# Substitutions in a minibinder against an ArsR/SmtB transcription factor

The target is an ArsR/SmtB family transcription factor from Haloferula chungangensis.

Target sequence: MSASASSPTPFKGLPLAQVLPAISSPVRCAILRELAKGESLPNVELARRLRTTPSAISKHFSVLYRQRVVSFKHGRYVIASGLLSDDRQSINFGCLLIRLNHRK

Starting binder: MKEMKKRLEKLVKKYVPDMPEKNQKRYVKIAYDLLKVMDDNGIEVPEESYPDLHEVVFNKFAKKVGLSKKAKKKYHAPLAEAFMELLLN

Backbone model:
């Protein structure tokens, strides 16, 4: 029953210097907000919404993957296990937190 | 946030008055732009991570203006003081 293959859970010691540049991109934050909804959008649709190309979306996912922000499961990217809050309103890296509903 | 930029300008001048004004302004711009991106995107850094946040700012600043190793050693601590005073007050 458990398909638990994912990146290691970040600890509070995760380097801010590595995480912050990866997530301080408006495009990458927008990608994370879409993933937090539980929607699995094709790169073409993400590219359309974010006014960029599907290949650029793939590069953004690679950046997020290398920094352990997302995992690759069953052919798609998801937020790494243990980072997304139960209410889907925040992503917590220990060293920093992203409020996903901050637009208000 | 604009008020924050002006406060940081005053703090930087207070702590590193001997730094050329153009470098003082460059530091302020880098710090402010990062803080604005964080605010715009809902990124929050807890107080215990503020020293690490300053390391991101300082390293970007040092690289951008091409600080020597000696200048980095001279200005790191007083700029960190200015940055911390901004965030904690």
């Amino acid at each position: 029953m458990s398909a638990s293959a994912s990146s290691p859970t970040p600890f509070k010691g995760l380097p801010l210097a590595q995480v912050l540049p990866a997530i301080s991109s408006p495009v990458r934050c927008a990608i994370l907000r879409e993933l937090a909804k539980g929607e699995s959008l094709p790169n073409v649709e993400l590219a359309r919404r974010l006014r960029t190309t599907p290949s650029a979306i793939s590069k953004h996912f690679s950046v997020l993957y290398r920094q352990r922000v997302v995992s690759f499961k069953h052919g798609r990217y998801v937020i790494a296990s243990g980072l997304l809050s139960d209410d889907r309103q925040s992503i917590n890296f220990g060293c920093l937190l992203i409020r996903l509903n901050h637009r208000k | 946030m604009k008020e924050m930029k002006k406060r940081l300008e005053k703090l930087v001048k207070k702590y590193v008055p001997d730094m050329p004004e153009k470098n003082q302004k460059r530091y302020v711009k880098i710090a402010y732009d990062l803080l604005k991106v964080m605010d715009d995107n809902g990124i929050e850094v807890p107080e215990e991570s503020y020293p690490d946040l300053h390391e991101v700012v300082f390293n970007k600043f040092a690289k951008k203006v091409g600080l020597s190793k000696k200048a980095k050693k001279k200005y790191h601590a007083p700029l960190a003081e200015a940055f911390m005073e901004l965030l904690l007050n």

Every structure and effect described here is a computational prediction, not a measurement.

## 1. Leucine 34 to glutamine

The variant with binder leucine 34 changed to glutamine is predicted to bind better than the starting design. Leu34, in helix 2, rests against the target's Leu20. Glutamine keeps that contact and adds a hydrogen bond to the target's Ser24, while binder Met38 also meets Leu20. The position seems to suit a polar tip on a chain long enough to pack. This becomes the working design.

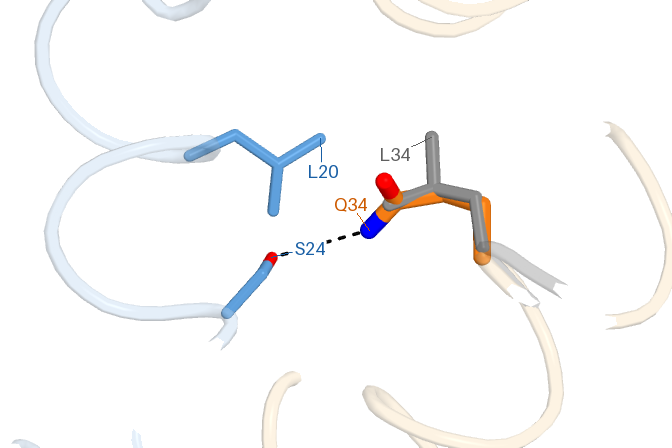
Leucine 34 to glutamine beside target Leu20 and Ser24, with the old side chain gray, the new one orange and target residues blue. Only one of the repeated predictions is pictured each time, with dashes for its possible hydrogen bonds; only those that persist from model to model count as bonds in the text.

## 2. Glutamate 44 to tyrosine

If glutamate 44 to tyrosine is tested, it should come out level with the working design, going by the prediction. This binder loop residue forms a backbone hydrogen bond with the target's Leu97 and a salt bridge with its Arg99. Tyrosine keeps the backbone bond and lies against both residues, so the salt bridge looks replaceable. Glu44 stays.

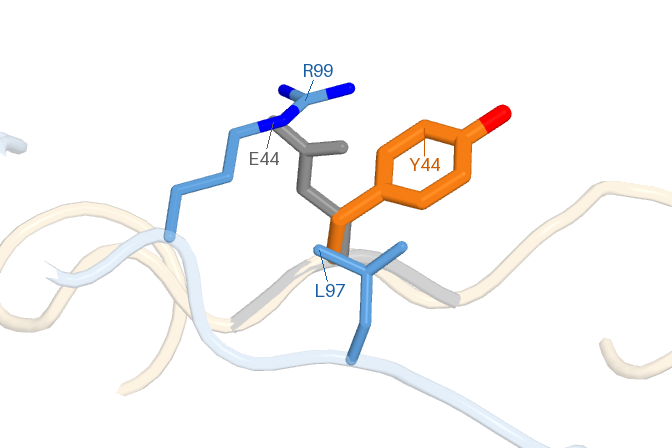
Glutamate 44 to tyrosine, with target Leu97 and Arg99.

## 3. Arginine 7 to lysine and valine 37 to phenylalanine

With arginine 7 to lysine and valine 37 to phenylalanine introduced, predicted affinity holds steady. Binder position 7, in helix 1, has no consistent target contact either way. In helix 2, Val37 touches the target's Ser24, and the phenylalanine ring extends to Ser25, Pro26 and Cys29 as well. The broader contact brings the pair no evident benefit, and neither substitution is kept.

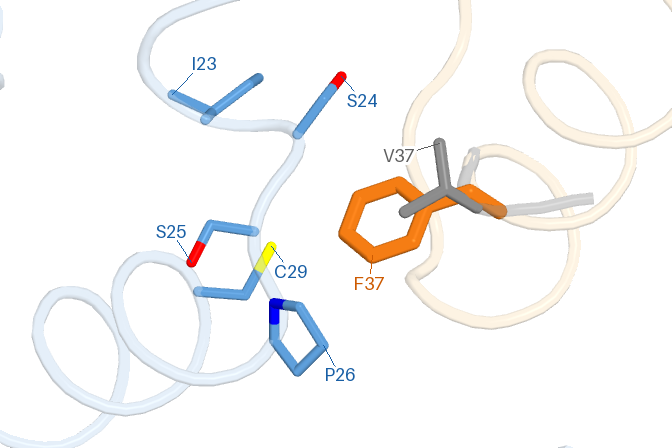
Valine 37 to phenylalanine, with target Ser24, Ser25, Pro26 and Cys29.

## 4. Asparagine 41 to glutamate

The likely effect of asparagine 41 to glutamate is stronger predicted binding. Binder Asn41, in helix 2, touches the target's Cys29 and has a backbone hydrogen bond to its Arg33. Glutamate retains both, reaches the target's Pro26 and forms a salt bridge with Arg33, although binder Met38 loses its Leu20 contact. The longer reach of this polar side chain plausibly explains the gain. Glu41 joins the working design.

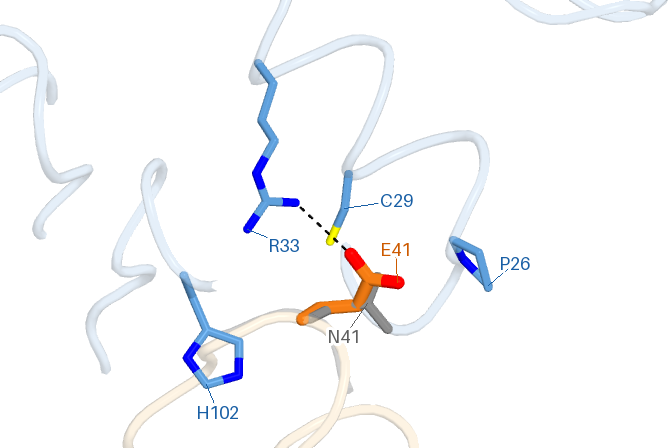
Asparagine 41 to glutamate, with target Pro26, Cys29 and Arg33.

## 5. Glutamate 41 to glutamine and aspartate 52 to valine

The variant combining glutamate 41 to glutamine with aspartate 52 to valine is modelled as a worse binder than the working design. Gln41 swaps the salt bridge to the target's Arg33 for a hydrogen bond and loses Pro26. In helix 3, Val52 touches the target's Leu16 just as aspartate does.

Elsewhere, binder Ile43 loses the target's Leu96, and binder Ser49 loses its hydrogen bond to the target's Cys95 backbone. A salt bridge appears between binder Asp40 and target Lys104, apparently without compensating. This step alone cannot assign blame, and both substitutions are dropped.

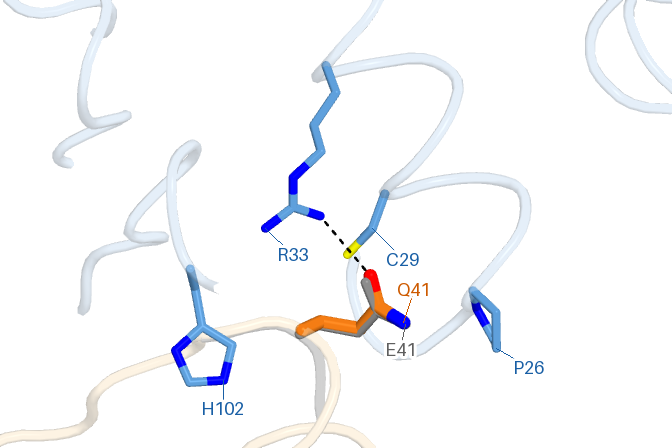
Glutamate 41 to glutamine in the double variant, with target Pro26, Cys29 and Arg33.

## 6. Glutamate 41 to glutamine

Tested alone, glutamate 41 to glutamine is expected to match the working design. Here glutamine keeps the target's Pro26 and Cys29 and hydrogen bonds to Arg33 in place of the salt bridge. Length and a polar end therefore seem to matter more than charge. This also points to Val52, alone or in combination, as the trouble in step 5. Glu41 stays.

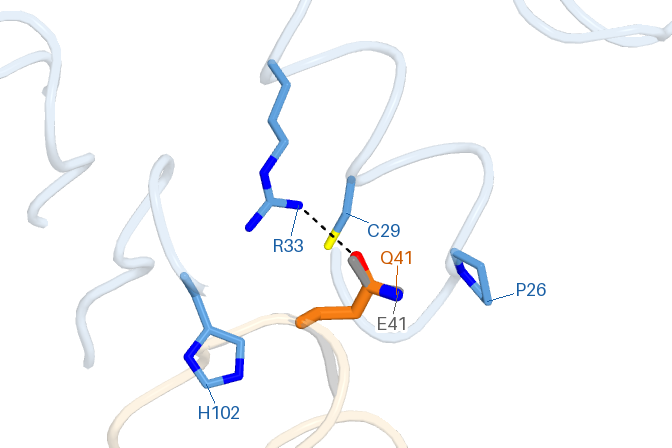
Glutamate 41 to glutamine alone, with target Pro26, Cys29 and Arg33.

## 7. Serine 49 to glutamine and leucine 53 to methionine

With serine 49 to glutamine and leucine 53 to methionine introduced, computed affinity rises. Both sit in binder helix 3. Gln49 gives up serine's hydrogen bond to the target's Cys95 backbone and instead lies against Cys95 and Leu16. Leu53 only grazes the target's Leu16 and Leu20, whereas Met53 settles onto Leu20. Binder Val45 loses its Leu16 contact.

Longer, flexible side chains may cover this hydrophobic patch better, though their contributions cannot be separated. Both are carried forward.

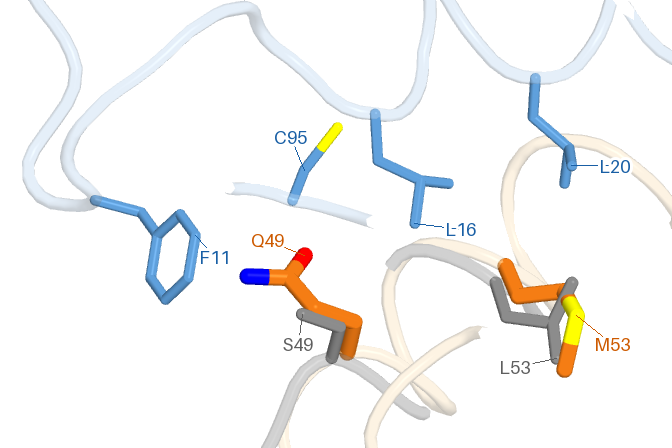
Serine 49 to glutamine and leucine 53 to methionine, with target Leu16, Leu20 and Cys95.

## 8. Valine 45 to alanine and methionine 53 to proline

Valine 45 to alanine together with methionine 53 to proline is predicted to make binding much weaker. In the working design, loop residue Val45 contacts the target's Leu96 and Met53 contacts its Leu20. The variant cannot be placed reliably on the target, so its contacts are unknown. Alanine removes hydrophobic bulk, and proline, lacking a backbone NH, could distort helix 3. Either could be responsible, and neither is kept.

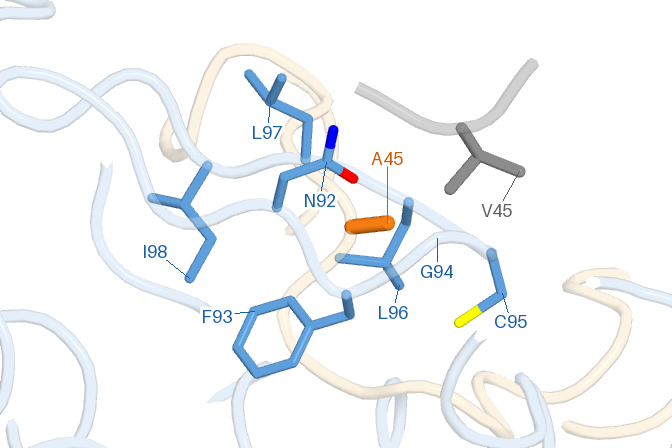
Valine 45 to alanine, with the variant laid onto the earlier design's pose near target Cys95, Leu96 and Leu97.

## 9. Glutamate 44 to tyrosine

On the current working design, the glutamate 44 to tyrosine variant is predicted to be about as good a binder. Tyrosine loses both the salt bridge and the packing with the target's Arg99, leaving the backbone hydrogen bond to Leu97. The side chain seems to contribute little here. Glu44 is retained.

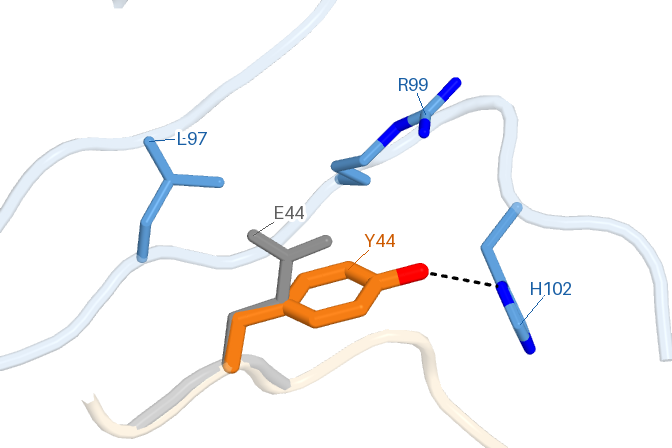
Glutamate 44 to tyrosine, with target Leu97, Arg99 and His102.

## 10. Glutamate 44 to leucine

If glutamate 44 to leucine is tested, the model suggests it should finish even with the working design. Leucine cannot form the salt bridge, but it leans on the target's Arg99 and keeps the bond to Leu97. Acidic, aromatic and aliphatic residues all preserve that backbone bond, which may be why they fare alike. The working design is unchanged.

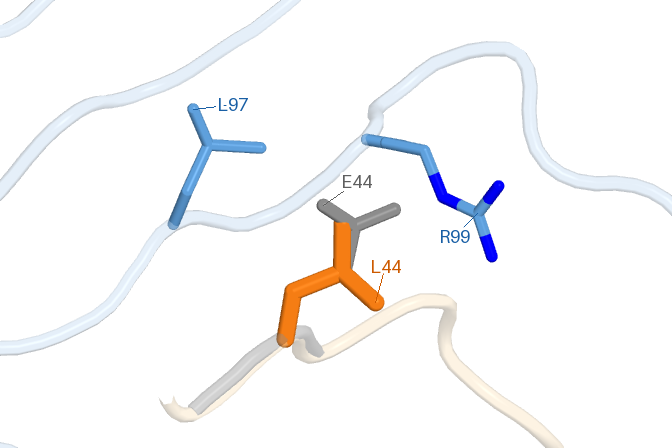
Glutamate 44 to leucine, with target Leu97 and Arg99.

## 11. Isoleucine 43 to arginine and glutamate 44 to lysine

With isoleucine 43 to arginine and glutamate 44 to lysine introduced, predicted affinity falls sharply. Binder Ile43 normally nestles against the target's Ile23 and Leu96, while Glu44 pairs with its Arg99. No trustworthy bound arrangement emerges for the variant. Arginine would put a charge into a hydrophobic site, and lysine could repel Arg99. The tolerance seen at position 44 casts suspicion on Arg43, but lysine is never tried alone. Both are discarded.

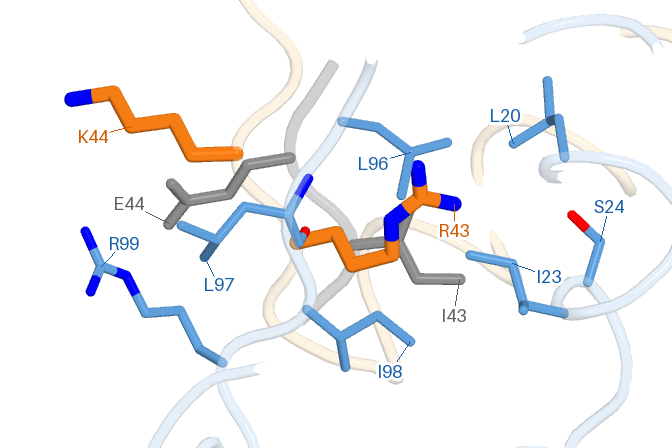
Isoleucine 43 to arginine and glutamate 44 to lysine, laid onto the earlier design's pose near target Ile23, Leu96, Leu97 and Arg99.

## 12. Valine 45 to tyrosine

The expected effect of valine 45 to tyrosine is far weaker binding. Valine sits against the target's Leu96, which tyrosine hardly reaches despite its size. Binder Val56 loses the target's Ala17, while binder Met38 gains Leu20 and Met53 gains Leu16. The ring may fit poorly and shift the neighboring helices, although these contacts do not fully explain so large a drop. Val45 stays.

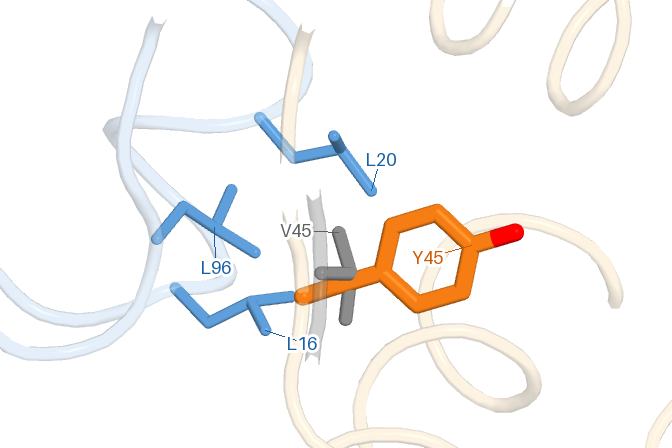
Valine 45 to tyrosine, with target Leu16, Leu20 and Leu96.

## 13. Valine 56 to tyrosine

The valine 56 to tyrosine variant is predicted to bind the target less well than the working design. Binder Val56, in helix 3, fits against the target's Ala17, Leu20 and Pro21. Tyrosine keeps Leu20 and Pro21 but loses Ala17, suggesting that a compact side chain matches this surface better. Val56 is retained.

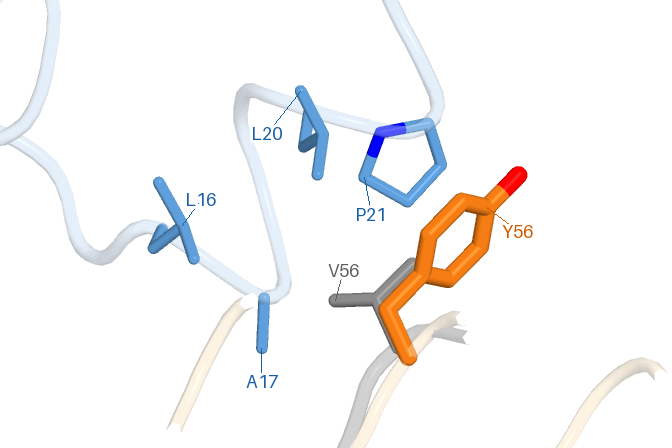
Valine 56 to tyrosine, with target Ala17, Leu20 and Pro21.

## 14. Aspartate 40 to alanine

Aspartate 40 to alanine should come out level with the working design in predicted binding. Either residue at this helix 2 position only brushes the target's His102 and Lys104, so removing the charge probably costs little. The substitution is not adopted.

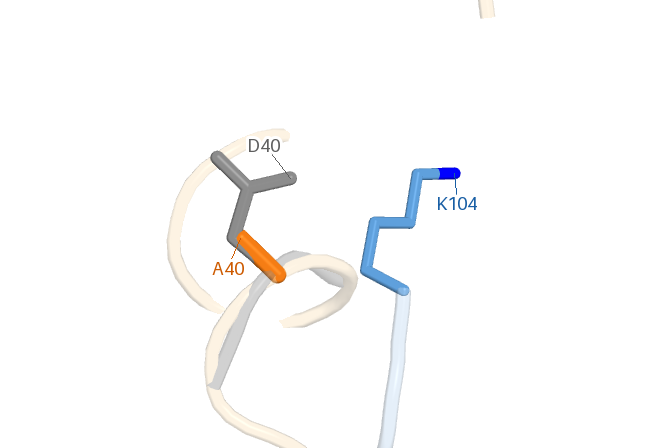
Aspartate 40 to alanine, with target Lys104.

## 15. Valine 37 to leucine

With valine 37 to leucine introduced, modelled affinity stays about the same. Binder Val37 now touches the target's Ser24 and Pro26. Leucine adds Ser25, and binder Val45 regains the target's Leu16. As with phenylalanine in step 3, extra bulk seems to be accommodated without reward. Val37 stays.

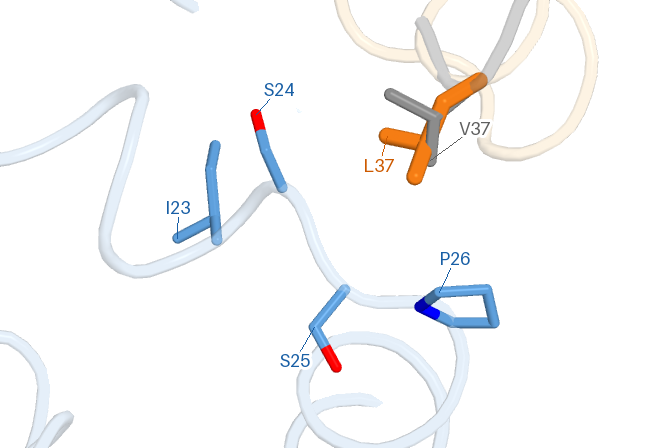
Valine 37 to leucine, with target Ser24, Ser25 and Pro26.

## 16. Aspartate 39 to glutamate

Aspartate 39 to glutamate is predicted to leave binding neither stronger nor weaker. Both residues make a backbone hydrogen bond from binder helix 2 to the target's His102, which a longer side chain apparently leaves undisturbed. Asp39 is kept.

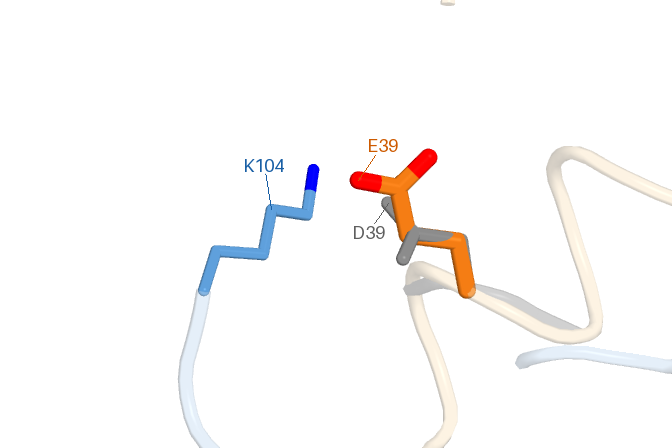
Aspartate 39 to glutamate, with target Lys104.

## What this target wants from a binder

The best design comes from step 7 and carries Gln34, Glu41, Gln49 and Met53. It is predicted to bind far better than the starting design, with a confidently modelled interface.

Final binder: MKEMKKRLEKLVKKYVPDMPEKNQKRYVKIAYDQLKVMDDEGIEVPEEQYPDMHEVVFNKFAKKVGLSKKAKKKYHAPLAEAFMELLLN

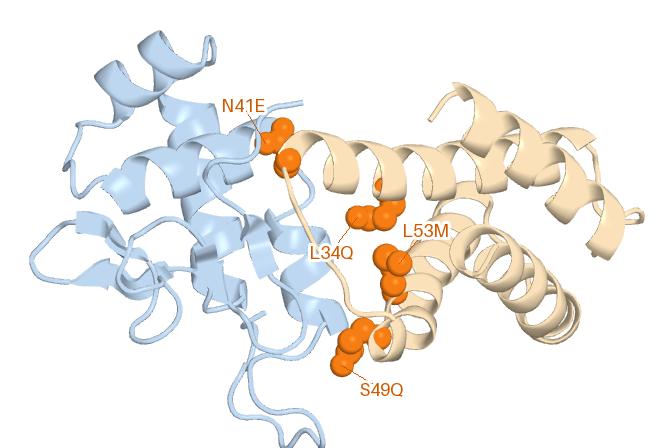
The final complex, with the target pale blue, the binder pale orange and side chains that differ from the start as orange spheres.

In binder helix 2, the predictions favor long polar side chains that both pack and hydrogen bond: glutamine at 34 for the target's Leu20 and Ser24, and glutamate or glutamine at 41 for its Pro26, Cys29 and Arg33.

In the loop, they favor keeping the backbone bonds from Gly42 and residue 44 to the target's Arg99 and Leu97. Hydrophobic Ile43 and Val45 sit against the target's Leu96, with Pro46 on its Cys95. In helix 3, they favor Gln49 and Met53 together over the target's Leu16 and Leu20, retaining Asp52, and a compact valine at 56.

Binder positions 37, 39, 40 and 44 tolerate some variation without predicted gain. The predictions argue against tyrosine at 45 or 56 and, less directly, valine at 52. They also disfavor Ala45 with Pro53 and Arg43 with Lys44, although those substitutions are evaluated only as pairs.